A binder for this site has to cover a patchwork of greasy and aromatic side chains while also satisfying the carboxylates, basic groups and exposed backbone around them. The target is a polymerase nucleotidyl transferase domain-containing protein from Streptomyces, and the binder is a helical miniprotein of 91 residues. Every structure here is computed, and every gain, loss or tie is an estimate rather than a measurement.

Target sequence: MRLSTSYLPEPDLATELLPPGRYAMSLEQMHDEFVASTGSAIRQAIWEEWTQHRAIVEAWTGEISRMWVGGSFVSRKPDPSDVDVTYLVRAEVFDRLDAEALSYLDDVTLRGWCVDHHMRVDALLLRLPKRVPVSQMVPSLLQPGEGDSYRDLGLYDEVWQCTKAHSVGELPGEMRRGYVEVRL

Starting binder: MTENDKKLLEEYREKISKFNKLIEKYPDPNSPEYNELYEEAVRSYFDAKDYLNDAEEYGISEPEKLLFILRELKKILAKLRRKRFGTSSFI

In silico complex, binder last:
Amino acid sequence: MRLSTSYLPEPDLATELLPPGRYAMSLEQMHDEFVASTGSAIRQAIWEEWTQHRAIVEAWTGEISRMWVGGSFVSRKPDPSDVDVTYLVRAEVFDRLDAEALSYLDDVTLRGWCVDHHMRVDALLLRLPKRVPVSQMVPSLLQPGEGDSYRDLGLYDEVWQCTKAHSVGELPGEMRRGYVEVRL
Amino acid sequence: MTENDKKLLEEYREKISKFNKLIEKYPDPNSPEYNELYEEAVRSYFDAKDYLNDAEEYGISEPEKLLFILRELKKILAKLRRKRFGTSSFI
């Protein structure tokens, strides 16, 4: 089923960012909204570089379940410097990766590696928790490591929505922004 | 380089030094100290990205120096992630 493509909230006029929230989009919808409709050659180039990067990551994982995309790329700002992405991989897929694959994935998600290979991508890789019935989502019943994966979902959801305030900008620390989730 | 740039770079250099020392001190990924370190590193990484992305808003004149900070933080995150999931994945 296709997600509703025509419904994103209006960006904040002052910041040009999505309001807080996680907004589901297809890859096609995201391209339409943040690349094609903008007329930006910079955004088009970053999109193509990111498409290449996703293929590299997927070649080693076998699949990517979903992606969380944040930062200026998912805003109305005219010329983002990169795309900020977190690749979310199913527990079963992640758990089959051997040490060589994990080491390679660590290398190819480094910003420096991406820049050296002409891709303006800033990437992270995150293990999704195994799906369990809600009645089993208690610490004493979870398999080792699953609690960490659940904490990661909460932590990354929060940090993707926060803008930091420091005395430098004098903006409050509770200002928030939205980000995009792409299911693959 | 502005005073804001100097203050921010010093803050992150201290954080990175702290992270690198504590990774060695708390090798057990199940410990509360390790989990606090991991959370702090994640938040520091995303904070640094915000400073890079909005450099003018924060009065930062040399944002390219933050690229080095981001690289060091990503190395720290990679080390922590490997320790955190490596044993559970192969047992």
């Amino acid at each position: 089923m296709r997600l509703s493509t025509s419904y994103l909230p209006e960006p904040d006029l002052a910041t040009e960012l999505l309001p807080p929230g996680r907004y589901a989009m297809s890859l096609e919808q995201m391209h339409d909204e943040f690349v094609a409709s903008t007329g930006s050659a910079i955004r088009q180039a970053i999109w193509e570089e990111w498409t290449q990067h996703r293929a590299i990551v997927e070649a080693w994982t076998g699949e990517i379940s979903r992606m969380w995309v944040g930062g200026s790329f998912v805003s109305r700002k005219p010329d983002p410097s990169d795309v900020d992405v977190t690749y979310l991989v199913r527990a079963e897929v992640f758990d089959r990766l051997d040490a060589e694959a994990l080491s390679y994935l660590d290398d190819v998600t480094l910003r420096g590696w991406c820049v050296d290979h002409h891709m303006r991508v800033d990437a992270l890789l995150l293990r999704l928790p195994k799906r369990v019935p809600v009645s089993q989502m208690v610490p004493s019943l979870l398999q080792p490591g699953e609690g960490d994966s659940y904490r990661d979902l909460g932590l990354y959801d929060e940090v993707w929505q926060c803008t930091k305030a420091h005395s430098v900008g004098e903006l409050p620390g509770e200002m928030r922004r939205g980000y995009v989730e792409v299911r693959l | 380089m502005t005073e804001n740039d100097k203050k921010l770079l010093e803050e992150y250099r201290e954080k990175i030094s702290k992270f690198n020392k504590l990774i060695e001190k708390y090798p057990d990924p199940n410990s509360p100290e390790y989990n606090e370190l991991y959370e702090e590193a994640v938040r520091s990484y995303f904070d640094a990205k915000d400073y890079l992305n909005d450099a003018e808003e924060y009065g930062i004149s040399e944002p390219e120096k933050l690229l080095f900070i981001l690289r060091e933080l990503k190395k720290i995150l990679a080390k922590l992630r490997r320790k955190r999931f490596g044993t559970s994945s192969f047992i």

The binder's second helix lays Tyr38, Val42 and Phe46 against the target's helix around Leu155 and Tyr156, while its third helix reaches from target Arg111 to Asp148. Each variant is compared with the best design so far, the incumbent.

Arg43 to Tyr together with Arg71 to Glu is predicted to strengthen binding. In the second helix, Arg43 gives up a salt bridge to target Glu158, and the tyrosine spreads over Leu155, Val159 and the loop from His166 to Val168. In the third, Arg71 has no lasting partner, whereas glutamate rests on target Leu110 and Arg111 and hydrogen bonds to the backbone of Arg111 and Gly112. Either mutation could be responsible, and the pair becomes the incumbent.

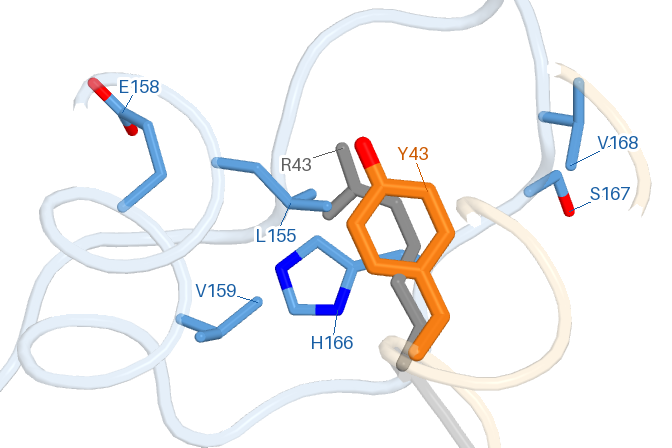
Arg43 to Tyr near target Leu155, Glu158, Val159 and His166 to Val168, with the old side chain gray, the new one orange and target residues blue. Throughout, dashed lines are the polar contacts of just the one model drawn; the discussion ignores those that don't recur across predictions.

Leu67 to Thr leaves the prediction essentially unchanged. This third-helix leucine leans on target Arg111, which the shorter threonine only grazes, so the contact seems to matter little. Leucine stays.

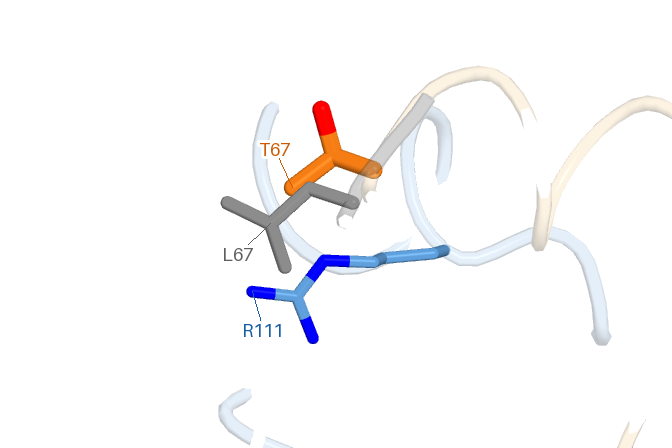
Leu67 to Thr beside target Arg111.

Combining Pro29 to Met, Tyr45 to Gln, Asp47 to Val and Asp54 to Pro brings a large predicted loss. The binder adopts a different pose, with Gln45 skimming target Asp157 and Glu158, Val47 against Met137, and neither Met29 nor Pro54 engaged. Gone are the hydrogen bonds from Tyr45 to target Asp122 and from Asp47 to the His166 backbone, along with Asp54's salt bridge to Lys77. Proline may also distort the second helix, but the causes cannot be separated, and the variant is dropped.

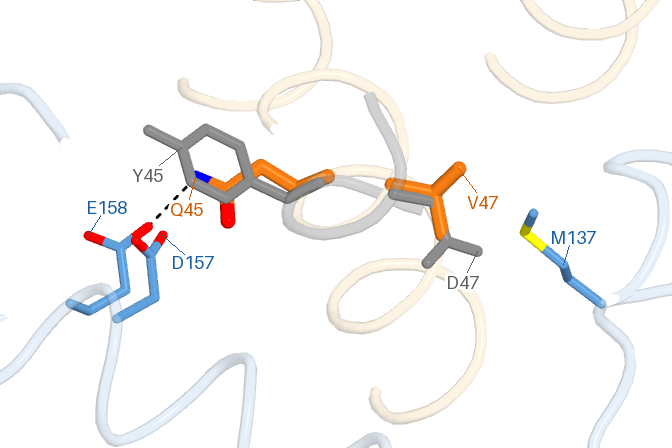
Asp47 to Val and Tyr45 to Gln near target Met137, Asp157 and Glu158, with the old binder laid onto the new pose.

With Asp50 to Thr, the modelled interface improves. The aspartate, in the second helix, touches target Thr163 and pairs with Arg177; threonine instead settles against Lys164 and Ala165. Binder Tyr51 now meets Ala165 too, and Tyr58 hydrogen bonds to its backbone. A small uncharged side chain probably lets the helix fit this loop well enough to repay the lost salt bridge. Thr50 joins the incumbent.

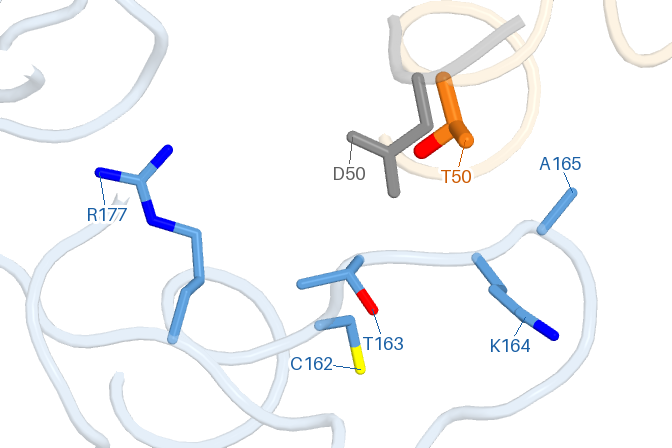
Asp50 to Thr with target Cys162 to Ala165 and Arg177.

Val42 to Ile comes out behind in the prediction. Isoleucine keeps valine's contacts with target Leu155 and Tyr156 and adds Val159, but binder Phe46, one turn along, loses touch with Tyr156. The extra carbon may crowd an already snug patch, so valine is retained.

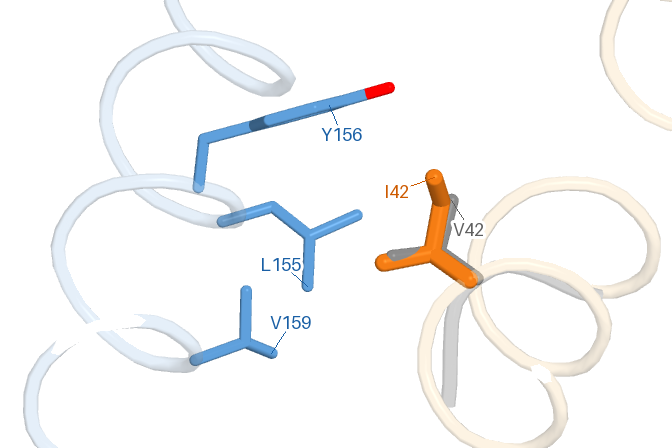
Val42 to Ile against target Leu155, Tyr156 and Val159.

The calculation disfavors Glu57 to Asp. Glutamate, late in the second helix, only brushes target Lys164, and the shorter aspartate has no stable contact. So small a difference hardly explains the loss. The incumbent keeps Glu57.

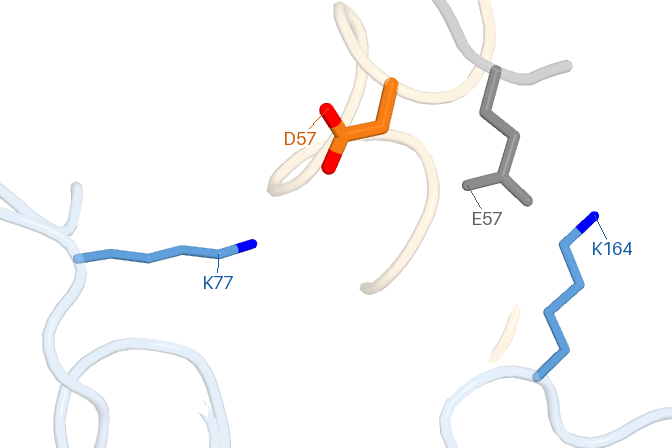
Glu57 to Asp near target Lys77 and Lys164.

Arg84 to Tyr is predicted to weaken binding. From the third helix, arginine forms salt bridges with target Asp148 and Asp152. Tyrosine lies against Asp148 and Arg151 and hydrogen bonds to the latter, but this apparently cannot replace a positive charge facing the carboxylates. Arginine stays.

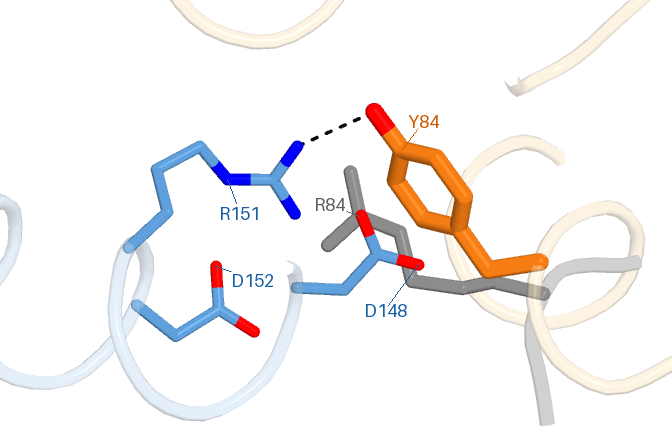
Arg84 to Tyr with target Asp148, Arg151 and Asp152.

Glu71 to Arg, which restores the starting residue, gives a predicted loss. Arginine still touches target Leu110 but lacks glutamate's hydrogen bonds to the backbone of Arg111 and Gly112. Binder Tyr45 and Lys74 also lose their polar links to target Asp122. A carboxylate can accept hydrogen bonds from backbone amides and arginine cannot, which plausibly gives glutamate the advantage in this background. The incumbent is unchanged.

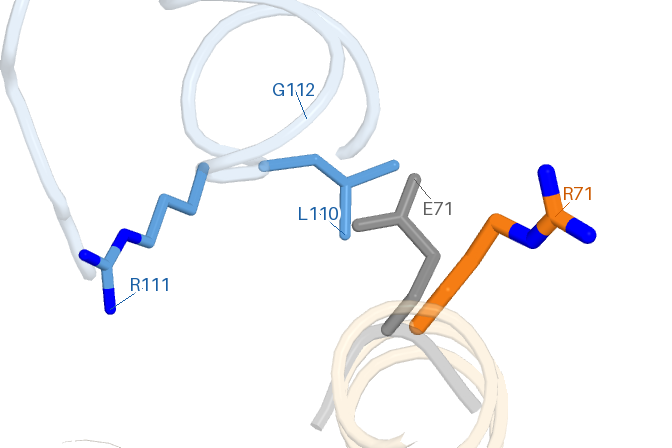
Glu71 to Arg beside target Leu110, Arg111 and Gly112.

Under Leu77 to Lys, the modelled interface deteriorates sharply. The third-helix leucine scarcely reaches target Tyr156, whereas lysine hydrogen bonds to it. The pose shifts, binder Tyr38 loses its own hydrogen bond to Tyr156, and Lys74 and Lys75 come away from target Leu110. A charge may be poorly tolerated so close to the hydrophobic patch, and leucine is kept.

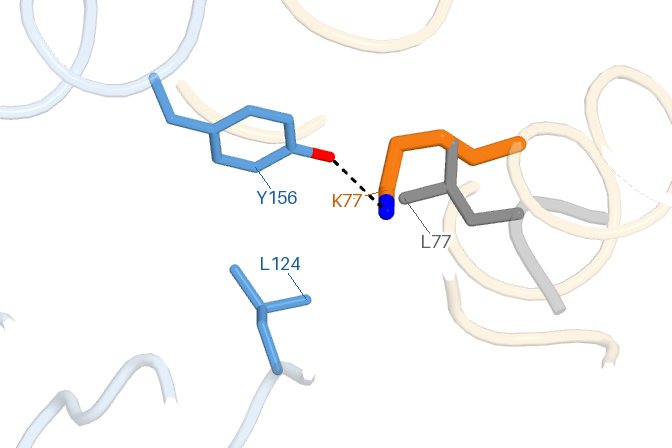
Leu77 to Lys near target Leu124 and Tyr156.

Thr50 to Val is about neutral in the calculation. Valine has nearly the same shape and sits against target Lys164 and Ala165 just as threonine does. This suggests that a compact, uncharged side chain matters here more than the hydroxyl. Thr50 remains.

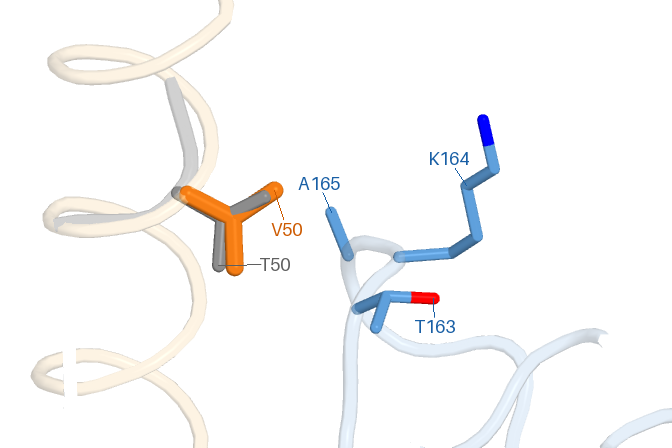
Thr50 to Val with target Thr163, Lys164 and Ala165.

A variant carrying Lys49 to Arg, Glu57 to Gln, Glu71 to Leu and Ile91 to Phe comes out far behind in the prediction. Arg49 preserves lysine's salt bridges to target Asp84 and Asp122, and Gln57 makes no lasting contact. Leu71 keeps the contact with target Leu110 but forfeits the backbone hydrogen bonds, while the previously unengaged chain end now reaches target Leu124 through Phe91. The lost hydrogen bonds may contribute, though no single mutation can be blamed. None is carried forward.

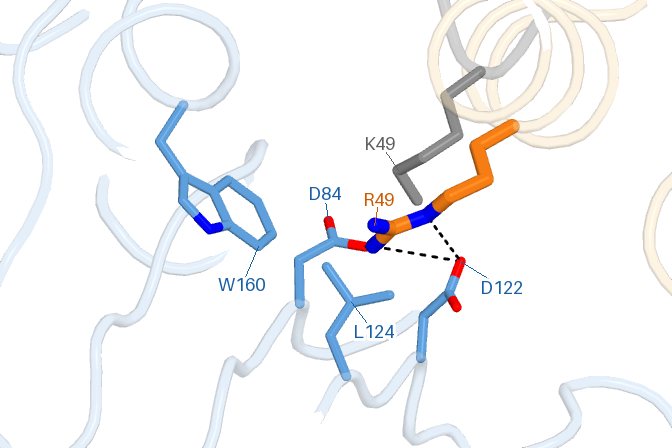
Lys49 to Arg with target Asp84, Asp122, Leu124 and Trp160.

The combination of Phe46 to Tyr, Glu57 to Asp, Glu71 to Arg and Arg81 to His is favored by the calculation. Tyr46 holds phenylalanine's place on target Tyr156, Val159 and Trp160 but leaves Leu124. His81, in the third helix, keeps arginine's hydrogen bond to the target Leu125 backbone while giving up Phe94 and the salt bridge to Asp106. Asp57 is unengaged, Arg71 trades glutamate's hydrogen bonds for simple contact with target Gly112, and binder Tyr45 gains a hydrogen bond to target Arg111. Since Asp57 and Arg71 are each disfavored alone, the gain presumably comes from Tyr46, His81 or the mutations acting together; the contacts do not settle it. All four enter the incumbent.

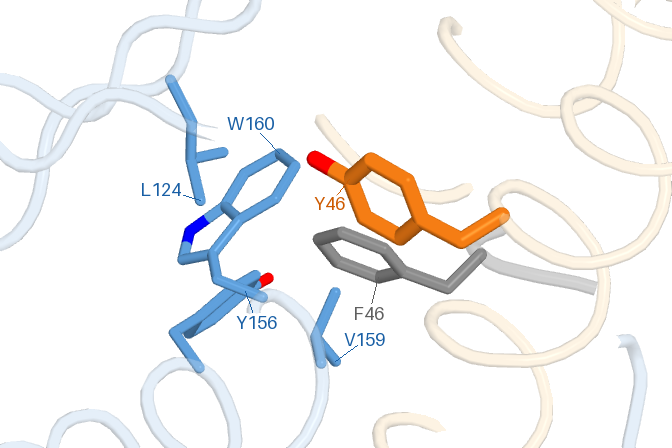
Phe46 to Tyr with target Leu124, Tyr156, Val159 and Trp160.

Tyr38 to Lys, Tyr46 to Pro, Asp47 to Glu and Arg71 to Lys together are predicted to weaken binding greatly. No reliable pose emerges, so the new contacts cannot be read. The variant removes aromatic rings that cover target Leu155, Tyr156, Val159 and Trp160, alters the residues meeting His166 and Gly112, and puts proline inside the second helix. Several of these could be damaging, and the incumbent stands.

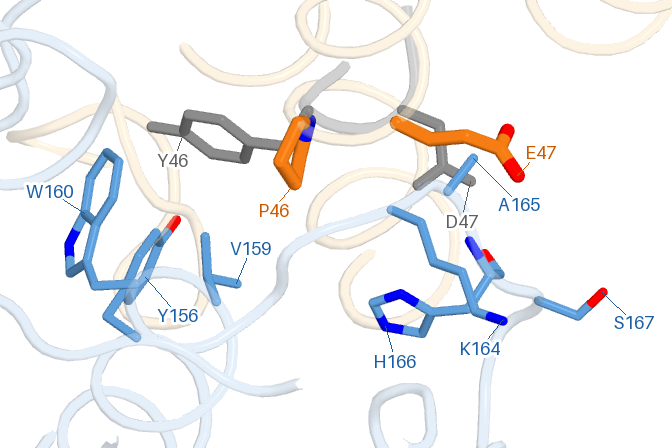
Asp47 to Glu and Tyr46 to Pro near target Tyr156, Val159, Trp160 and Lys164 to Ser167, with the variant laid onto the earlier design's pose.

Tyr46 to Leu, Arg82 to Tyr, Arg84 to Asn and Gly86 to Thr produce a large predicted loss. Again the binder cannot be placed with confidence. In the incumbent, Tyr46 covers the hydrophobic patch, Arg82 pairs with target Asp106, Arg84 pairs with Asp148 and Asp152, and Gly86 has no regular partner. Losing the ring and these charges at once is a likely cause, and the variant is set aside.

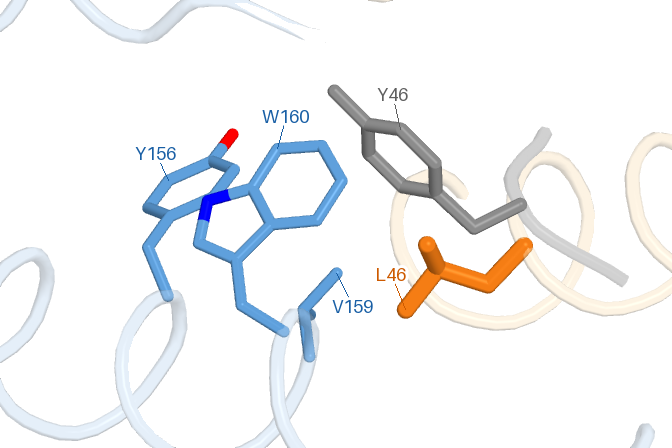
Tyr46 to Leu near target Tyr156, Val159 and Trp160, with the variant laid onto the earlier design's pose.

Glu39 to Asp with Asn53 to Lys is strongly disfavored by the calculation. Both lie in the second helix. Asp39 gains a salt bridge to target Arg151 where glutamate has no partner, and Lys53 loses asparagine's faint contact with Ser81. Binder Tyr45 loses its hold on target Arg111 and its packing against Asp122, which may matter, but the local changes do not account for so large a drop. Neither mutation is kept.

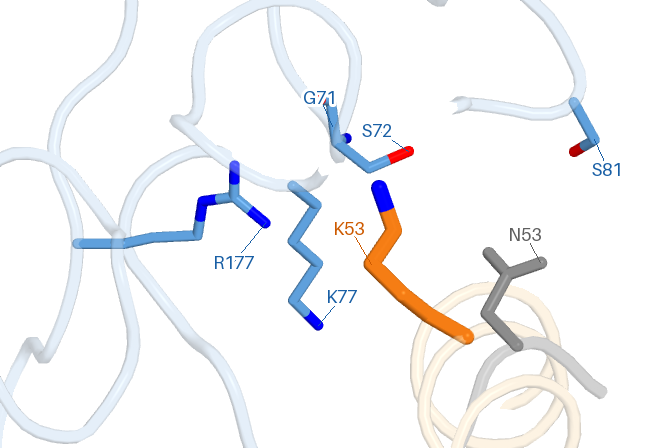
Asn53 to Lys near target Gly71, Ser72, Lys77, Ser81 and Arg177.

The best design overall therefore carries Tyr43, Tyr46, Thr50, Asp57 and His81, with position 71 back at its original arginine. Its modelled interface is confident, and it comes out far ahead of the start in the prediction.

Final binder: MTENDKKLLEEYREKISKFNKLIEKYPDPNSPEYNELYEEAVYSYYDAKTYLNDAEDYGISEPEKLLFILRELKKILAKLHRKRFGTSSFI

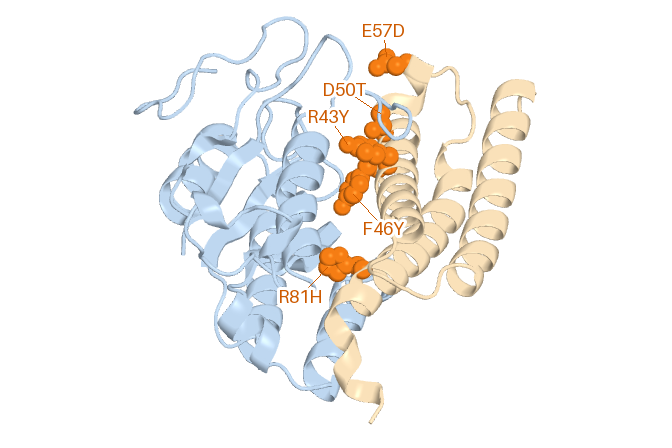
The whole final complex, with the target pale blue, the binder pale orange and side chains that differ from the start as orange spheres.

The predictions favor a binder that covers target Leu155, Tyr156, Val159 and Trp160 with aromatic rings at binder positions 38, 43 and 46, valine rather than isoleucine at 42, and leucine rather than lysine nearby at 77. Along the target's Lys164 to His166 loop they favor a small uncharged residue at 50, with Asp47 and Tyr58 bonding to the backbone. The target's carboxylates are met by positive binder residues: Lys49 and Lys74 at Asp122, Arg82 at Asp106, and Arg84 at Asp148 and Asp152, although only Arg84 is tested alone. Binder Tyr45 links target Arg111 and Asp122 in the best model, while the preferences at 57 and 71 need judging in context. Proline in the second helix appears only in heavily disfavored combinations and is best avoided, as is any new contact that comes at the expense of the aromatic packing or the charge pairing at position 84.